# A minibinder against diaminohydroxyphosphoribosylaminopyrimidine deaminase

The starting design was a 92-residue minibinder that laid two helices against a largely helical surface of its target, diaminohydroxyphosphoribosylaminopyrimidine deaminase. All structures and outcomes here were computed, and none was checked by experiment.

Target sequence: MDCFSPSDKLFMHQALSEGRRALPACLPNPPVGCVLVRNGQIIARGFTQAPGQPHAEAMAMTRFVGDADGVTAYVTLEPCSFHGRTPSCANALIERGIQRVFVAMLDPDPRNAGAGIRRLEEAGVEVHLGLLQAQAAGDLGRYLNQSAGAESLTPGLGA

Starting binder: NEEAKSYEFYDRLNEKAVKLLAKIFQKAEEKGLPDEEKEEELFELFEEMLEELEEVINDEDLDYETKKKKMRKIFRKYMPKIRKFLEALERQ

Backbone model:
């Protein structure tokens, strides 16, 4: 039995739904989704954009105005811990002031593989891993496995 | 454009369903009556509805008015089933 509340499960279901909207334009980046919740309401949504465009978390974070007090982020894949041309998603969440994050599954990319969660925790962010992990693996897994054959994934995109 | 209208309509239906589910879960918590079996049933219904709606929204052969009609029919099929859970909680 998992210990997650049904409300948290509902919001992660919504993040998964957002991620499915990313297809096919997000390819080869995985179809990640994100929702931001405050006071029991979704206040912003995001999903992986075309390559070179913002990540799901970045898209969602630009969709609301003001401080992030009381905002919880639900993201389907571990936020990336490093960056190329854009700031890492873990750092962007920290800089936006998000203090609580639910993550459905770890990014299996060895360049991340828990580092994103560690970065958030080191900054004092409350992180919960594994919410709807099986569903996230079903939605994302074929795109993460297929990208293993690709020569590169740009860190900070699609996660 | 028609794709944007289709997603706007889908988003309105989805938002209504999410609000109903959130209300059910909040009410159950307030009454001290959480029930994992009922929660699973609710999520199965919700997932089935979203799956059907997504099949409609992603059907490139359908125009907006047809998508709207189909999505409305799907919504009317599932929402009464979900509302029964709230009604049952209110009776307790």
């Amino acid at each position: 039995m998992d210990c997650f509340s049904p409300s948290d499960k509902l919001f992660m279901h919504q993040a998964l739904s957002e991620g499915r909207r990313a297809l096919p334009a997000c390819l080869p980046n995985p179809p990640v989704g994100c929702v931001l919740v405050r006071n029991g309401q979704i206040i912003a949504r995001g999903f992986t954009q075309a390559p070179g465009q913002p990540h799901a978390e970045a898209m969602a974070m630009t969709r609301f105005v003001g401080d992030a007090d009381g905002v919880t982020a639900y993201v389907t894949l571990e936020p990336c811990s490093f960056h190329g041309r854009t700031p890492s998603c873990a750092n962007a969440l920290i800089e936006r002031g998000i203090q609580r994050v639910f993550v459905a599954m770890l990014d299996p990319d060895p360049r991340n593989a828990g580092a994103g969660i560690r970065r958030l925790e080191e900054a004092g962010v409350e992180v919960h891993l594994g919410l709807l992990q099986a569903q996230a693996a079903g939605d994302l897994g074929r795109y993460l496995n297929q990208s293993a054959g690709a020569e590169s994934l740009t860190p900070g995109l699609g996660a | 454009n028609e794709e944007a209208k289709s997603y706007e309509f889908y988003d309105r239906l989805n938002e209504k369903a999410v609000k109903l589910l959130a209300k059910i879960f909040q009410k159950a918590e307030e009454k001290g009556l959480p029930d994992e079996e009922k929660e699973e049933e609710l999520f199965e219904l919700f997932e089935e509805m979203l799956e059907e709606l997504e099949e409609v929204i992603n059907d490139e052969d359908l125009d907006y008015e047809t998508k709207k009609k189909k999505m409305r029919k799907i919504f009317r099929k599932y929402m009464p089933k979900i509302r029964k859970f709230l009604e049952a909680l209110e009776r307790q």

From the binder's first helix, Val18, Leu21 and Phe25 gathered around target Leu10, with Phe25 also reaching Pro6. Further along, binder Asn14 and Tyr10 hydrogen-bonded to target Gln14 and Ser17, respectively. Binder Tyr7 lay against target Arg21, which formed a salt bridge with binder Asp11.

From the second helix, Phe43 spanned target Pro6, Lys9, Leu10 and His13, while Phe46 also met Leu10. Binder Glu36 and Glu39 rested on target Met1 and Pro6, respectively. Binder Glu47 hydrogen-bonded to target His13, and binder Glu54 paired with target Arg20.

## 1. Binder position 25

With valine in place of Phe25, the predicted association with the target deteriorated sharply. The phenyl ring had covered target Pro6 and Leu10, and the mutant could not be placed on the target with confidence. Valine was probably too short to fill this hydrophobic space. The starting design was retained.

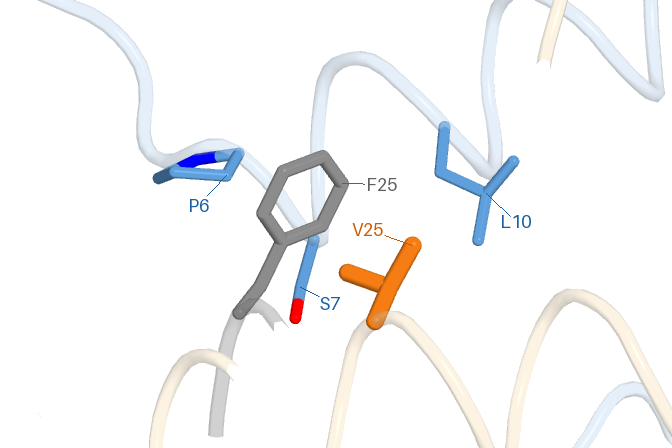
Valine in place of Phe25 near target Pro6, Ser7 and Leu10, with the old side chain gray, the new one orange and target residues blue. Throughout, dashed lines are the polar contacts of just the one model drawn; the discussion ignores those that don't recur across predictions.

## 2. Binder position 50

Isoleucine in place of Leu50 made the binder stick more tightly, according to the prediction. Leucine had grazed target Gln14, whereas isoleucine brushed Ser17 and Arg20. Such light contacts did not explain the gain, although moving the side chain's branch point may have improved the local fit. This mutant became the best design so far.

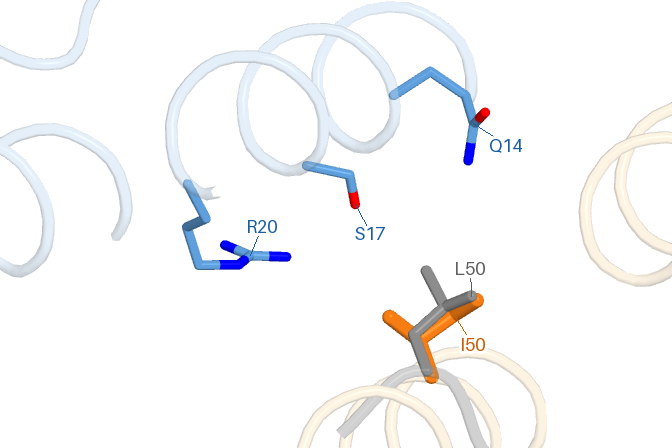
Isoleucine in place of Leu50, with target Gln14, Ser17 and Arg20.

## 3. Binder positions 6 and 7

Alanine in place of Ser6 and tryptophan in place of Tyr7 together had a positive computed effect on binding. Position 6 made no lasting target contact either way, and both aromatic residues lay against target Arg21. Tryptophan offers arginine a broader ring face, and alanine favors helix formation, so either could have helped. Both mutations were carried forward.

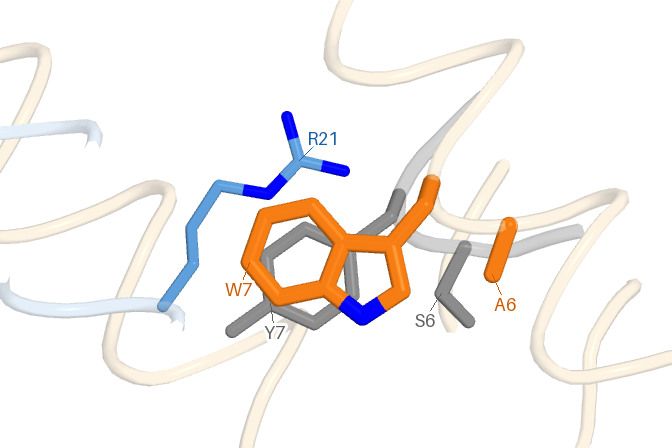
Tryptophan in place of Tyr7 and alanine in place of Ser6, with target Arg21.

## 4. Binder position 43

Leucine in place of Phe43 produced tighter predicted binding than the best design so far. It kept the contacts with target Lys9 and Leu10 but gave up Pro6 and His13. Elsewhere, binder Glu40 gained a salt bridge to target Lys9 and binder Phe46 reached target Gln14, while binder Val18 left target Leu10. The smaller side chain may have let the second helix settle more favorably. The mutation was kept.

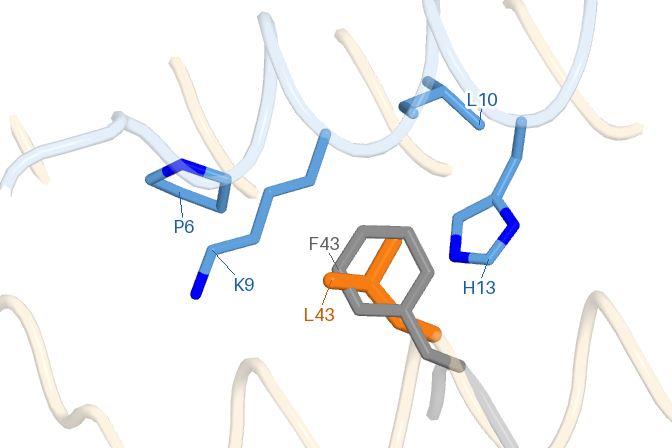
Leucine in place of Phe43, with target Pro6, Lys9, Leu10 and His13.

## 5. Binder position 47

With tyrosine in place of Glu47, the modelled association seemed to hold. Tyrosine still leaned on target His13 but lost glutamate's hydrogen bond to it. Binder Phe46 moved from target Gln14 to His13, which binder Ile50 also met, and binder Leu43 reached target Pro6. The added packing may have offset the lost bond. Glu47 was retained.

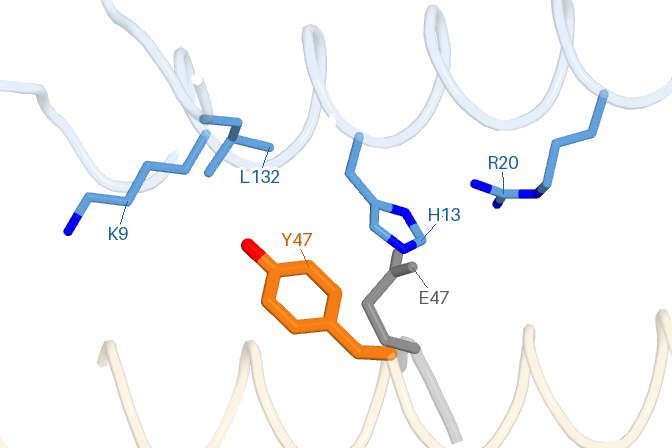
Tyrosine in place of Glu47, with target Lys9, His13, Arg20 and Leu132.

## 6. Binder position 22

Put simply, threonine in place of Ala22 was predicted to leave the binder sticking much as before. Alanine had only skimmed target Leu10 and Gly40, while threonine rested against Phe11. The new contact brought no evident advantage, and the mutation was set aside.

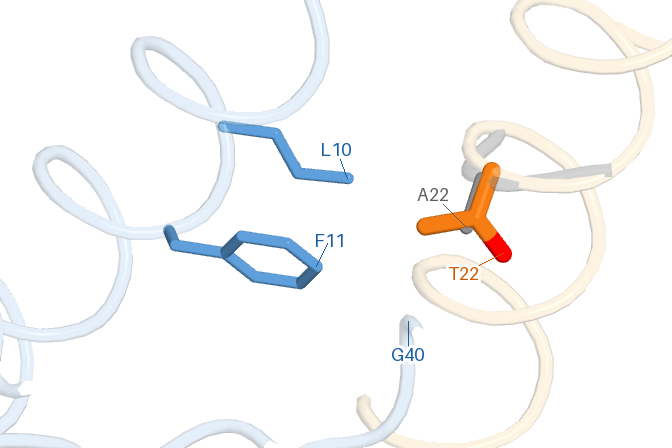
Threonine in place of Ala22, with target Leu10, Phe11 and Gly40.

## 7. Binder position 46

For valine in place of Phe46, the computed effect on binding was flat. The ring had lain against target Leu10 and Gln14, but valine held no consistent contact. Binder Val18 returned to target Leu10, perhaps compensating, and binder Asp11 came near the similarly charged target Glu18. The ring appeared dispensable, although Phe46 stayed.

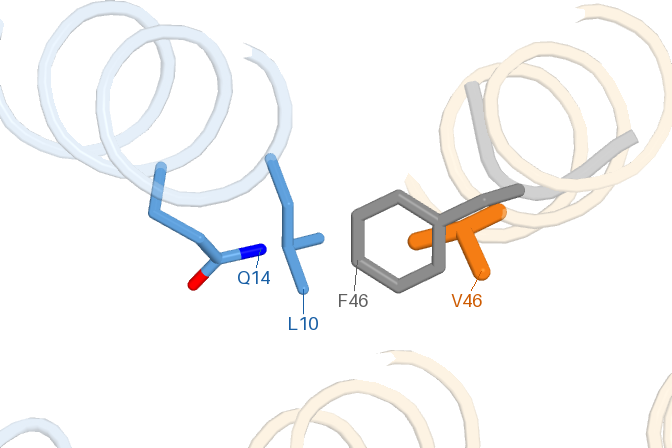
Valine in place of Phe46, with target Leu10 and Gln14.

## 8. Binder position 46

Leucine in place of Phe46 gave predicted binding equivalent to that of the best design so far. It met target Leu10 and Gln14 only lightly. Binder Val18 again reached target Leu10, and binder Tyr10 hydrogen-bonded to target Ser17. As with valine, neighbors seemed able to cover for a smaller hydrophobic residue. The mutation was not adopted.

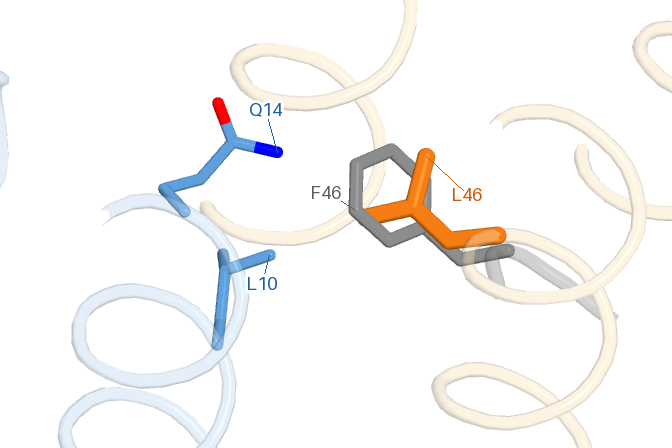
Leucine in place of Phe46, with target Leu10 and Gln14.

## 9. Binder position 22

With phenylalanine in place of Ala22, the predicted association stayed about level. Where alanine had made only glancing contacts, the ring lay against target Ser7, Phe11 and Gly40. Binder Val18 regained target Leu10, while binder Asp11 approached target Glu18. This site evidently had room for bulk without rewarding it, and Ala22 remained.

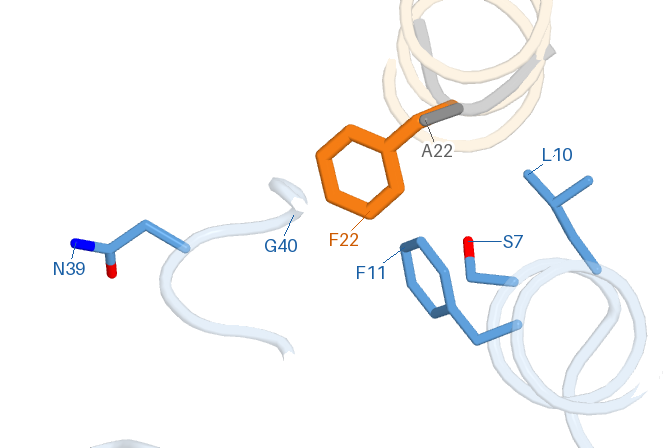
Phenylalanine in place of Ala22, with target Ser7, Leu10, Phe11, Asn39 and Gly40.

## 10. Binder positions 36 and 47

Lysine in place of Glu36 and arginine in place of Glu47 left the binder sticking about as well in the prediction. Glu36 by now had no stable target contact, and lysine merely brushed target Met1 and Asp2. Arginine only grazed target His13, losing glutamate's hydrogen bond, which again looked expendable. Neither mutation was kept.

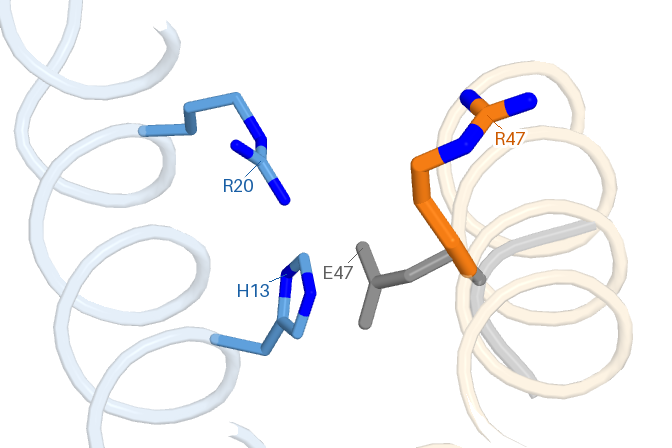
Arginine in place of Glu47, with target His13 and Arg20.

## 11. Binder positions 22 and 43

Glycine in place of Ala22, combined with phenylalanine in place of Leu43, had a negative computed effect on binding. Glycine still skimmed target Leu10 but no longer Gly40. The restored ring added target His13 to Lys9 and Leu10, while binder Phe46 lost target Gln14 and binder Val18 regained Leu10. The decline agreed with the earlier preference for leucine, but glycine could also have weakened the first helix. Both mutations were dropped.

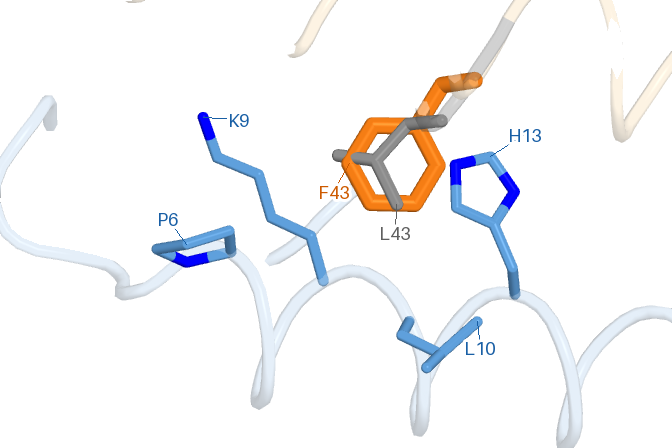
Phenylalanine in place of Leu43, with target Pro6, Lys9, Leu10 and His13.

## 12. Binder position 36

Lysine in place of Glu36, this time alone, produced essentially unchanged predicted binding. Glutamate had stood clear of the target, and lysine made only slight contact with target Asp2. Opposite charges that meet loosely at a solvent-exposed rim often contribute little, which may have applied here. Glu36 was retained.

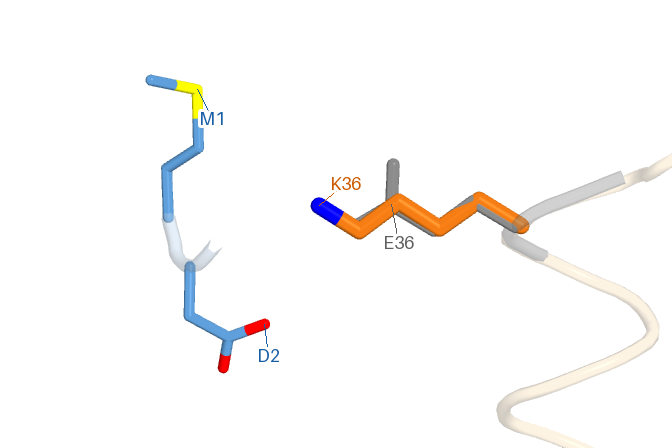
Lysine in place of Glu36, with target Met1 and Asp2.

## 13. Binder position 10

With lysine in place of Tyr10, the modelled association deteriorated. Tyrosine had no persistent target contact in the best design so far. Lysine formed a salt bridge with target Glu18 but also approached the positive Arg45. Binder Asp11 did the converse, pairing with Arg45 while nearing Glu18, and binder Glu54 hydrogen-bonded to target Ser17. Repulsion among these crowded charges may have outweighed the new bonds, and Tyr10 stayed.

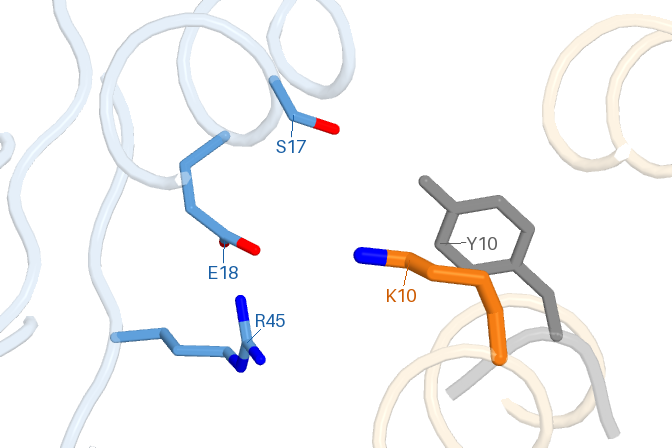
Lysine in place of Tyr10, with target Ser17, Glu18 and Arg45.

## 14. Binder position 54

Arginine in place of Glu54 was predicted to make the binder stick less tightly. It still lay against target Arg20, but a salt bridge had become a meeting of positive charges, the likeliest cause of the loss. Binder Asp11 also drew near the negative target Glu18. The mutation was discarded.

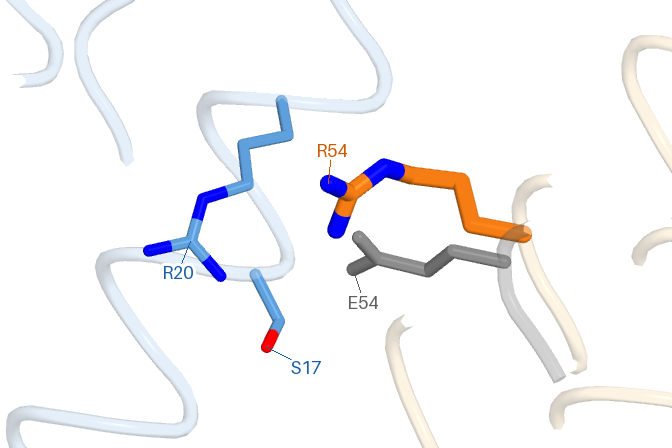
Arginine in place of Glu54, with target Ser17 and Arg20.

## 15. Binder positions 36 and 40

For methionine in place of Glu36 and proline in place of Glu40, the computed effect on binding was strongly negative. Neither new residue engaged the target consistently. Glu40, though close to the negative target Asp2, had formed a salt bridge with target Lys9. Binder Glu39 took over that pairing, and binder Glu54 hydrogen-bonded to target Ser17. Proline, which lacks a backbone amide hydrogen, may have distorted the second helix, but neither mutation was tested alone. Both were dropped.

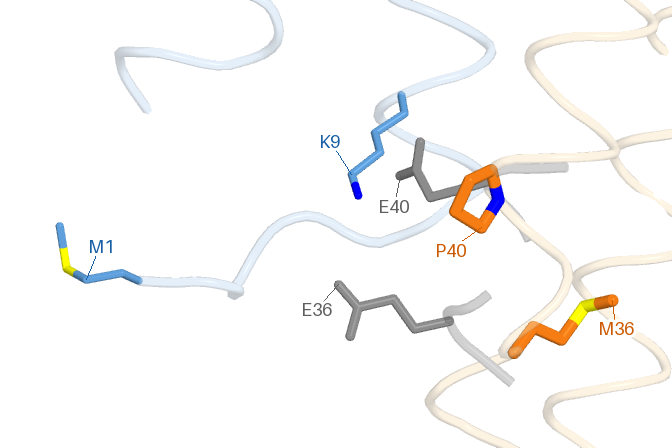
Proline in place of Glu40 and methionine in place of Glu36, with target Met1 and Lys9.

## 16. Binder positions 18 and 39

Isoleucine in place of Val18, together with lysine in place of Glu39, produced much looser predicted binding. Isoleucine added target Leu10 to valine's contact with Gln14, and position 39 stayed on target Pro6. The binder shifted, however: its Trp7 left target Arg21, its Phe46 moved from Gln14 to His13, and its Phe25 reached Ser7. Either the extra bulk or the reversed charge could have been responsible, and neither mutation was kept.

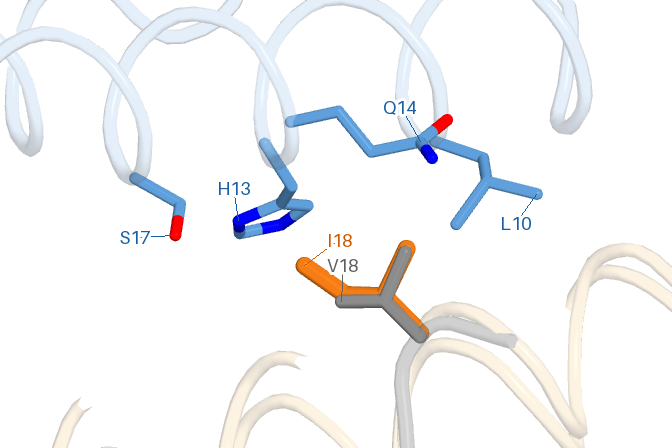
Isoleucine in place of Val18, with the old binder laid onto the new pose, near target Leu10, His13, Gln14 and Ser17.

## 17. Binder positions 18 and 36

With phenylalanine in place of Val18 and valine in place of Glu36, the predicted association weakened. The ring reached beyond target Gln14 to Leu10, Phe11 and Ile42, while position 36 stayed clear. The binder shifted again, its Trp7 sliding from target Arg21 to Arg20 and its Phe46 leaving Gln14. Binder Asn14 and Glu15 gained polar contacts with target Ser17 and Arg45, respectively. Bulk at position 18 was a plausible but unproven cause, and both mutations were set aside.

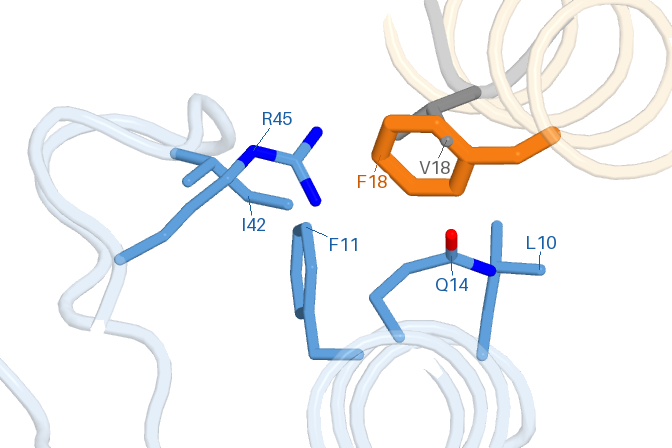
Phenylalanine in place of Val18, with target Leu10, Phe11, Gln14, Ile42 and Arg45.

## 18. Binder position 46

Tyrosine in place of Phe46 made the binder stick far less tightly in the prediction. The ring stayed on target Leu10, but packing against Gln14 gave way to a hydrogen bond, and binder Tyr10 bonded to target Ser17. These contacts did not account for so large a loss. Since smaller nonpolar residues had been tolerated, the hydroxyl may have crowded the site or been costly to bury. Phe46 was retained.

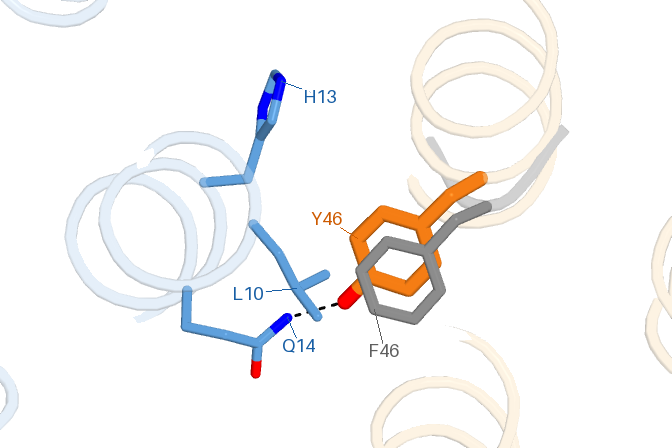
Tyrosine in place of Phe46, with target Leu10, His13 and Gln14.

## The final design and what the target favors

The best design overall was the fourth mutant, carrying Ala6, Trp7, Leu43 and Ile50. It was predicted to bind far better than the starting design, with a confidently modelled interface.

Final binder: NEEAKAWEFYDRLNEKAVKLLAKIFQKAEEKGLPDEEKEEELLELFEEMIEELEEVINDEDLDYETKKKKMRKIFRKYMPKIRKFLEALERQ

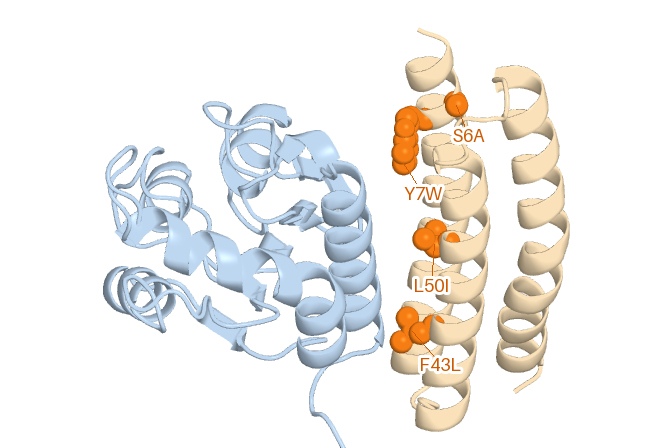
The final complex, with the target pale blue, the binder pale orange and side chains that differ from the start shown as orange spheres.

The predictions favored a hydrophobic core around target Pro6 and Leu10, supplied by binder Leu21, Phe25, Leu43 and Phe46. Binder position 25 wanted its large ring, position 43 preferred leucine to phenylalanine, and position 46 accepted nonpolar residues of several sizes but not tyrosine. Nearby, isoleucine outperformed leucine at position 50.

Around this core, the favored design answered the target's positive residues with acids: binder Glu40 at Lys9, Glu54 at Arg20 and Asp11 at Arg21. Binder Trp7 also lay against Arg21, and binder Asn14 hydrogen-bonded to target Gln14. Binder positions 22, 36 and 47 tolerated some substitution without gain.

The predictions argued against positive charge at binder positions 10 and 54. They also cautioned against glycine at 22, proline at 40, bulk at 18 and lysine at 39, though each of these was seen only alongside another mutation. Throughout, a well-seated hydrophobic patch with compatible charges around it appeared to matter more than added contacts.